# Nanobody substitutions against a family 2 GPCR domain protein

The target is a G-protein coupled receptors family 2 profile 1 domain-containing protein from Percomorphaceae.

Target sequence: MSCNASNPEVQQKNREIVRRKILDNQYKCFEKINRDPPYNKSGLYCSRNWDGWLCWEDTPAGTYTFQNCPNYFDDFDPTEKATKYCGEDGQWFRHPDTNRTWSNYTLCNENTKAKLKVIYEISLF

Starting nanobody, numbered sequentially: QVQLQESGGGLVQPGGSLRLSCAASGSTLSNHEVGWYRQVPGKERELVATIDSDDDPLFADSARGRFTISRGNAKNTVYLQMNNLKPEDTAVYYCWSVDEIDQPSPTWGQGTQVTVSS

Computed backbone of the complex, before any changes:
């Protein structure tokens, strides 16, 4: 039960911790992209890439891929999944508003905590 | 696509200093995270320092307290000031950038040799 998040020095240290985690994962992702063998299955696929937070593997066209939400932020639920859709044309899904490739992190925060709170309250009755 | 050119490397004695420069052409670095990595032959590249688009620096443990990183006024150049150099700092130093707005597409410079030797 601490209000340390409002302390400027603590906020600066927290930002550095998050950036270090992201940079570590980004570097590992690019290493993996360079080291992993070419996609060796038939058919269209989306190429491995880094989206800014997570590294995504080569993924068959027309499928979703999933992984745990990253551990960068205190309000992310690590039991939830980030998802990414590889279109039938072998291109990663593009958000219609921006026309840029997009990964879905919407389940990683707040909604899961609200769901757990509701479920817990119902179970007590 | 941005193109990066490093300069400022050379031979220096232990305890000496060097200032590396990374100059961009073809585009500006204003929305880029820019970093310095180094590589000893036969080993993987390792992080030295980065500076994000808000000018917040980050250092590897081996560089903290000895190195500083900054952007030039025009935001097309990034500097790595290396002080109190040690023989283990000997490496090829690569500038590296990624556009923080678009999907990451890392760009590397050609590298500049830093040699710390008696």
């Amino acid at each position: 039960m601490s209000c340390n998040a409002s302390n400027p020095e603590v906020q600066q240290k927290n930002r550095e911790i998050v950036r270090r985690k992201i940079l570590d994962n980004q570097y590992k992702c690019f290493e993996k992209i360079n080291r992993d063998p070419p996609y060796n299955k038939s058919g269209l696929y989306c190429s491995r890439n880094w989206d800014g937070w997570l590294c995504w593997e080569d993924t068959p066209a027309g499928t979703y891929t999933f992984q745990n939400c990253p551990n960068y932020f205190d309000d992310f639920d690590p039991t939830e999944k980030a998802t990414k859709y590889c279109g039938e044309d072998g291109q990663w899904f593009r958000h219609p508003d921006t026309n840029r490739t997009w990964s879905n992190y919407t389940l990683c925060n707040e909604n899961t905590k609200a769901k757990l709170k509701v479920i817990y309250e119902i179970s007590l009755f | 696509q941005v193109q990066l050119q490093e300069s400022g490397g050379g031979l220096v004695q232990p305890g000496g200093s060097l200032r590396l420069s990374c100059a961009a052409s073809g585009s500006t670095l204003s929305n880029h995270e820019v970093g310095w990595y180094r590589q000893v032959p036969g080993k993987e590249r390792e992080l030295v320092a980065t500076i994000d688009s808000d000018d917040d620096p980050l250092f590897a443990d081996s560089a903290r307290g000895r190195f500083t990183i900054s952007r030039g006024n025009a935001k097309n150049t990034v500097y790595l000031q290396m002080n109190n150099l040690k023989p283990e700092d000997t490496a090829v130093y690569y500038c590296w950038s990624v556009d923080e707005i678009d999907q990451p597409s890392p760009t590397w410079g050609q590298g500049t040799q830093v040699t710390v030797s008696s």

All structures and rankings here are computed, so every statement about binding is a prediction, not a measurement.

## 1. Position 106

The first mutant changes P to M at position 106, in the nanobody's CDR3, where proline rests against the target's F30.

It ranks far higher than the start and becomes the current lead. Methionine keeps the F30 contact. Binder D102 gains a salt bridge to target R94 and a hydrogen bond to target T101's backbone, while framework R45 loses its backbone hydrogen bond to target Y27. Replacing rigid proline may let the loop settle more favorably.

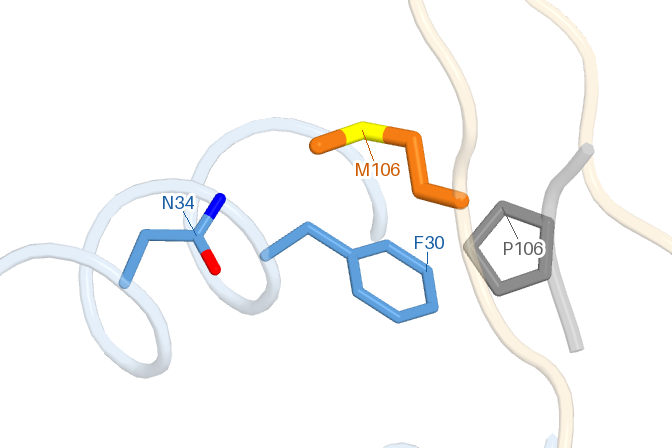
P to M at position 106 near target F30 and N34, with the old side chain gray, the new one orange and target residues blue. In every panel, a dashed line is a polar contact in that particular model; the discussion ignores those that don't recur across predictions.

## 2. Position 106

The methionine lying against target F30 is replaced: M to Q at position 106.

The ranking hardly moves, and methionine stays. Glutamine also meets F30, and binder Q103 settles against target T101. A flexible polar chain apparently serves here as well as a hydrophobic one.

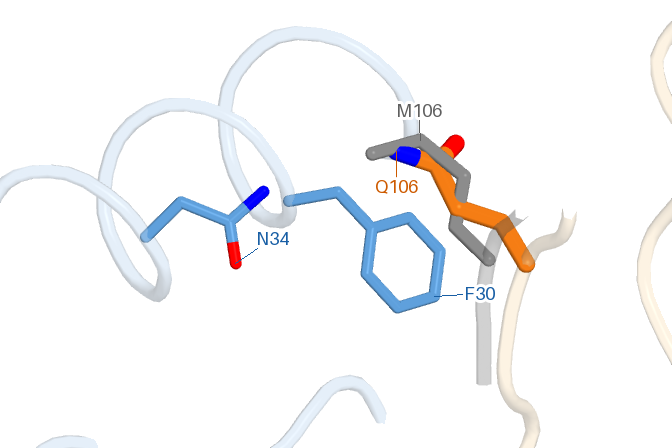
M to Q at position 106, with target F30 and N34.

## 3. Position 50

The substitution T to K at position 50 alters a CDR2 residue that grazes target R19 and L23.

This mutant ranks far lower, with no reliable placement on the target. A long, positive lysine probably fits poorly beside the positive R19.

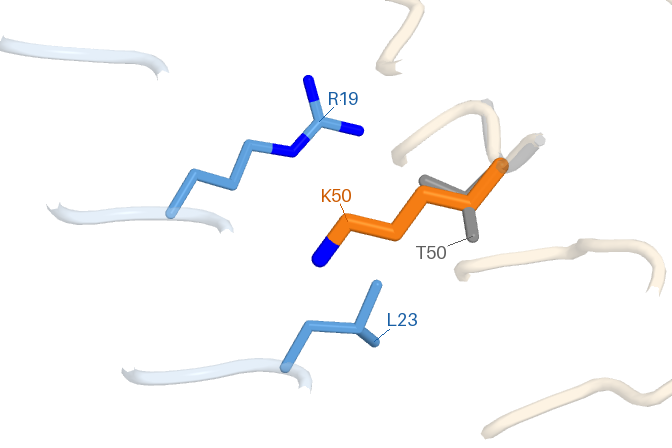
T to K at position 50, overlaid on the current lead's pose, with target R19 and L23.

## 4. Positions 98, 103 and 106

CDR3 receives V to M at position 98, Q to D at position 103 and M to H at position 106. The valine sits against target Q26, the glutamine brushes target N49 and T101, and the methionine touches target F30.

The combination ranks far below the current lead. Its docking is too uncertain to yield contacts, and no single substitution can be blamed.

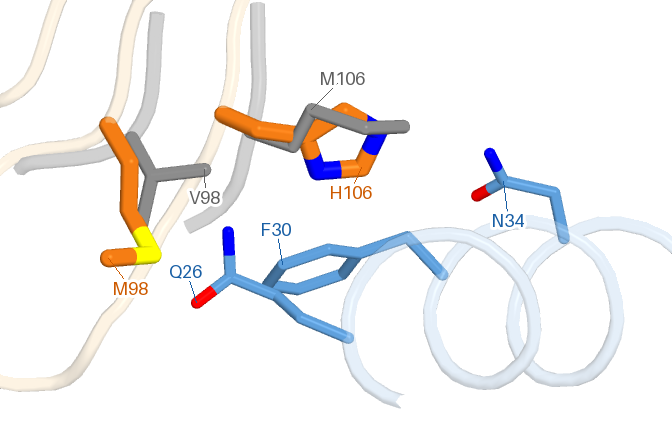
V to M at position 98 and M to H at position 106, with target Q26, F30 and N34.

## 5. Positions 52, 56 and 106

This mutant combines D to T at position 52, D to E at position 56 and M to K at position 106. In CDR2, D52 forms a salt bridge with target R19, and D56 hydrogen-bonds to R19 through its own backbone. M106 lies against target F30.

It ranks about level, so the current lead stands. T52 only skims R19, but E56 adds a salt bridge to it while keeping the backbone bond, perhaps compensating. K106 still meets F30, although binder V98 loses contact with target Q26.

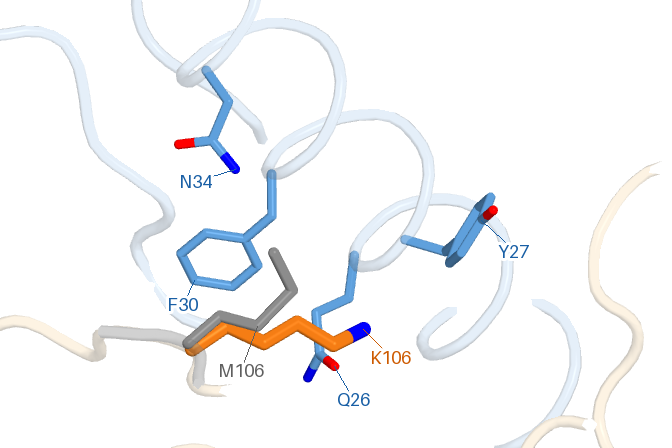
M to K at position 106, with target Q26, Y27, F30 and N34.

## 6. Positions 52, 56 and 102

Here the substitutions are D to Y at position 52, D to Q at position 56 and D to E at position 102. D52 and D56 engage target R19, while D102 pairs with target R94 and hydrogen-bonds to target T101.

The mutant ranks far lower and lacks a dependable pose. Removing both negative charges near R19 is a plausible cause, though the three changes are not separated.

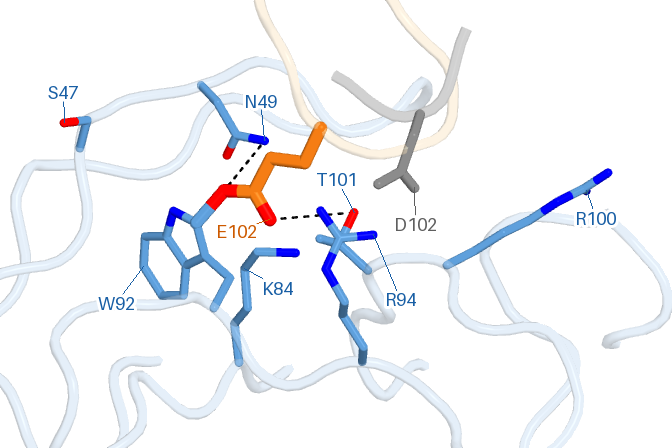
D to E at position 102, with target residues including N49, R94, R100 and T101.

## 7. Position 104

The change P to S at position 104 replaces a CDR3 proline nestled against target W50.

The rank is essentially unchanged, and proline is kept. Serine only brushes target F30 and W50. Binder V98 loses target Q26, and D102 loses its bonds to target R94 and the T101 backbone. A new hydrogen bond from binder Q103 to W50 may offset these losses.

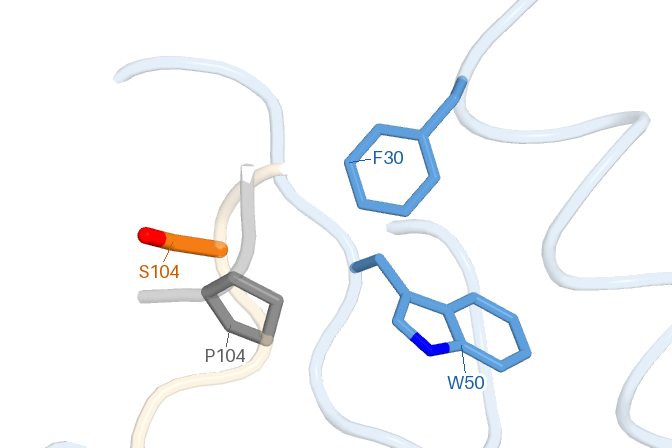
P to S at position 104, with target F30 and W50.

## 8. Positions 56 and 58

CDR2 takes D to K at position 56 and L to N at position 58. The backbone of D56 bonds to target R19, and L58 lies across target E16, R19 and R20.

This pair ranks far lower, and no trustworthy pose emerges. Lysine may be repelled by the arginines, and asparagine may cover their hydrocarbon stems less well than leucine. Either could account for the fall.

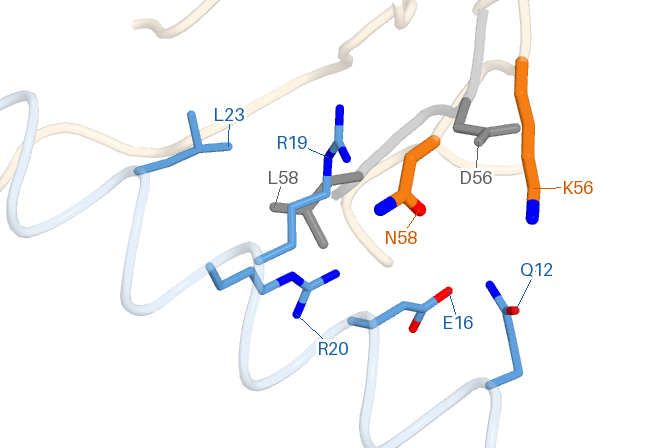
D to K at position 56 and L to N at position 58, with target residues including E16, R19 and R20.

## 9. Positions 104, 105 and 106

The next mutant has P to T at position 104, S to G at position 105 and M to F at position 106. P104 rests on target W50, S105 grazes target F30, and M106 presses against F30.

It ranks lower than the current lead. F106 spreads across target Q26, Y27 and F30, but T104 leaves W50 and, like G105, only skims F30. Binder V98 and D102 lose the same contacts as in mutant 7, which held its rank, so those losses alone do not explain the decline. Trading proline away while adding glycine may leave the loop too loose.

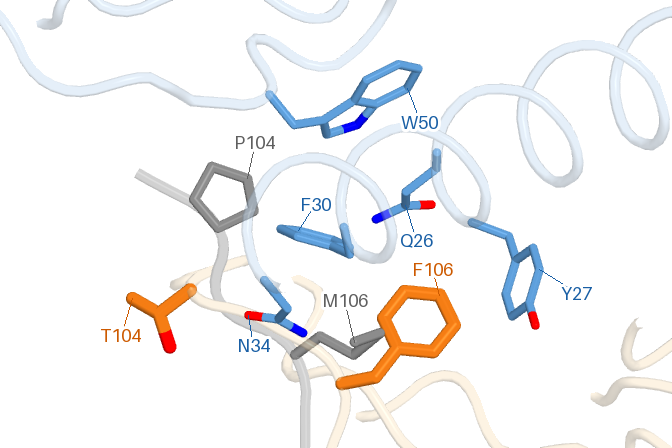
P to T at position 104 and M to F at position 106, with target residues including Q26, Y27, F30 and W50.

## 10. Positions 101 and 105

CDR3 gets I to E at position 101 and S to T at position 105. The isoleucine has no consistent target partner, and the serine lightly touches target F30.

The mutant ranks higher and becomes the current lead, carrying both substitutions forward. E101 just reaches target R100, and T105 still grazes F30. Elsewhere, binder E33 gains a hydrogen bond to target Q26, binder E100's backbone bonds to target R100, and binder D102 leans on target T101. Added negative charge near R100 may help, but neither substitution is tested alone.

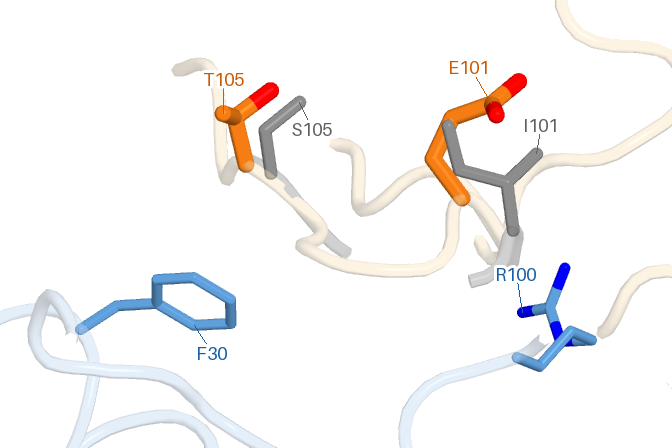
I to E at position 101 and S to T at position 105, with target F30 and R100.

## 11. Positions 51 and 100

This mutant pairs I to W at position 51 with E to N at position 100. I51 sits at the fringe of target R19, and E100 bonds through its backbone to target R100.

It ranks much the same and is set aside. W51 makes no lasting target contact, and N100 preserves the backbone bond, which presumably needs no charged side chain.

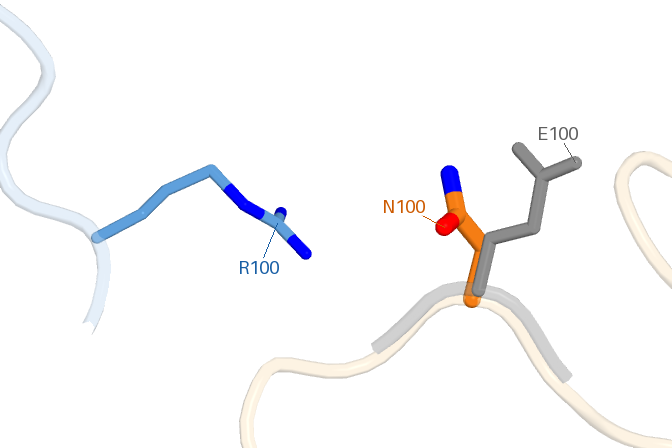
E to N at binder position 100, with target R100.

## 12. Position 54

The substitution D to E at position 54 lengthens a CDR2 residue with no regular target contact.

The ranking holds steady, and aspartate remains. Glutamate finds no partner either, which probably explains the indifference.

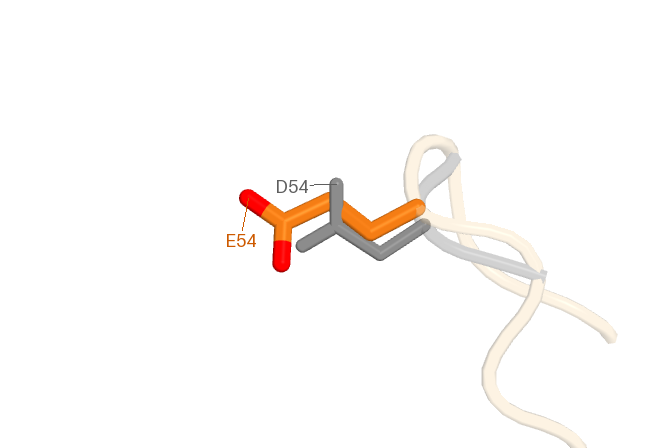
D to E at position 54, with no target residue close enough to draw.

## 13. Positions 59, 96 and 102

Three substitutions come together: F to E at position 59, W to Y at position 96 and D to E at position 102. F59's backbone bonds to target R20, and W96 lies against target L23. D102 pairs with target R94, touches target R100 and hydrogen-bonds to target T101.

The result ranks higher and takes over as the current lead. E59 retains the backbone bond, while Y96 only brushes target L23 and Q26. E102 keeps R94 and R100, gives up T101, and bonds through its backbone to target N49. Binder R45 settles against target Y27, and binder E100 loses its bond to R100.

Extra negative charge near R20 or the longer acid at 102 could be responsible. The success of E102 here also makes the changes at 52 and 56 likelier causes of mutant 6's fall.

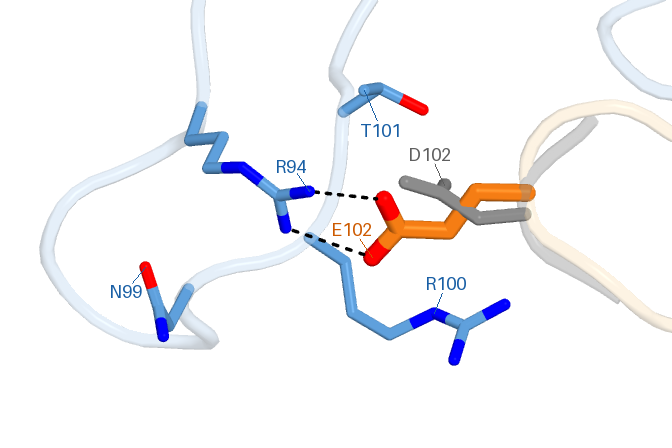
D to E at position 102, with target R94, N99, R100 and T101.

## 14. Positions 52, 100 and 102

This mutant carries D to Y at position 52, E to D at position 100 and E to H at position 102. D52 makes a salt bridge with target R19, E100 grazes target R100, and E102 engages target N49, R94 and R100.

It ranks far lower. The nanobody shifts, and neither D100 nor H102 holds a target contact. Y52 touches R19 without a salt bridge, and although binder E33 supplies one, framework Y37 and R45 slip off target Y27. Losing acids at two separate arginine patches probably unseats the interface.

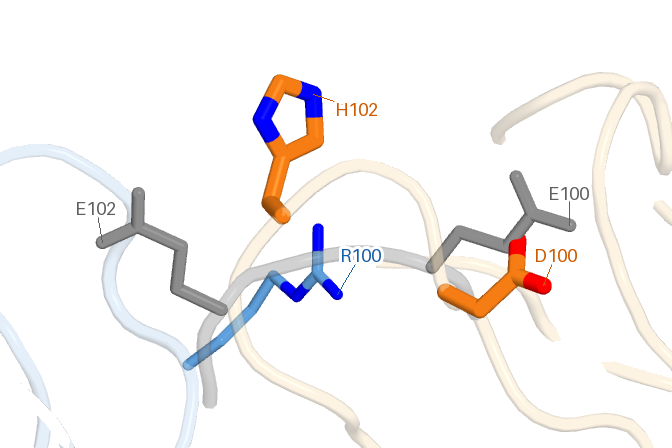
E to D at position 100 and E to H at position 102, with the binders superimposed beside target R100.

## 15. Positions 100, 102 and 103

The substitutions are E to F at position 100, E to Q at position 102 and Q to F at position 103. E100 skims target R100, and E102 engages target N49, R94 and R100. Q103 rests on N49 and hydrogen-bonds to the backbone of target S47 and R48.

The mutant ranks lower, leaving the current lead in place. F100 makes only glancing contacts, Q102 merely brushes target T101, and F103 keeps N49 without the hydrogen bonds. Binder P104 also loses contact with target F30. These polar target loops seem to prefer charged and hydrogen-bonding partners to aromatic bulk.

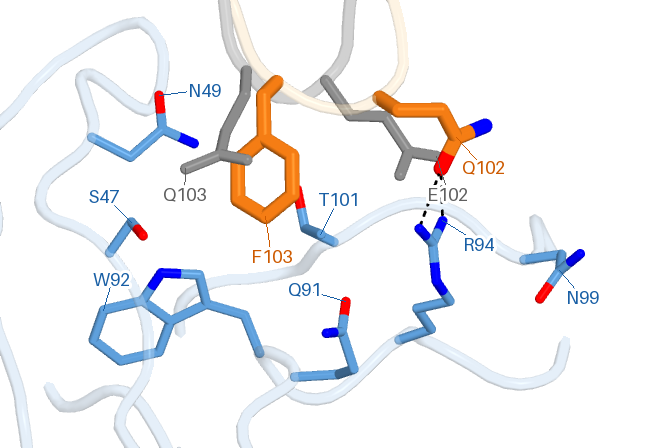
E to Q at position 102 and Q to F at position 103, with target residues including S47, N49, R94 and T101.

## What this target wants from a binder

Mutant 13 is the best design overall, ranking far higher than the start with a confidently predicted interface. It carries E59, Y96, E101, E102, T105 and M106.

Final sequence: QVQLQESGGGLVQPGGSLRLSCAASGSTLSNHEVGWYRQVPGKERELVATIDSDDDPLEADSARGRFTISRGNAKNTVYLQMNNLKPEDTAVYYCYSVDEEEQPTMTWGQGTQVTVSS

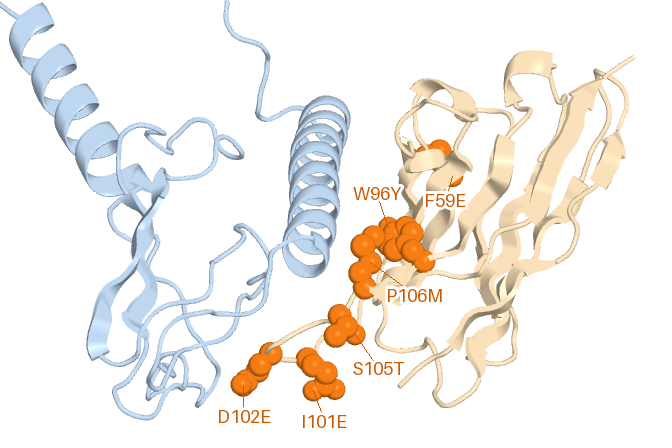
The final complex, with the target pale blue, the binder pale orange and side chains that differ from the start as orange spheres.

Along the target's helical E16, R19 and R20, the predictions favor an acidic CDR2. Binder D52 pairs with R19, though an acid at 56 may stand in for it. L58 covers all three target residues, and the backbones at 56 and 59 supply hydrogen bonds. Framework D61 and R64 add salt bridges to R20 and E16, respectively.

Around target Q26, Y27 and F30, the modelled interface relies mostly on close packing. Binder Y37, R45 and W108 meet Y27, V98 touches Q26 and F30, and E33 hydrogen-bonds to Q26. Position 106, beside F30, does best with a long, flexible side chain such as methionine or glutamine.

At the target's loops, the predictions favor an acid at binder position 102 facing R94 and R100, and glutamine at 103 for the S47 and R48 backbone. Proline at 104 fits against target W50, although serine is tolerated.

The predictions argue against lysine at 50 and, less certainly because other substitutions came along, lysine at 56, tyrosine at 52, asparagine at 58, rings at 103 or 106, and loss of the acid at 102.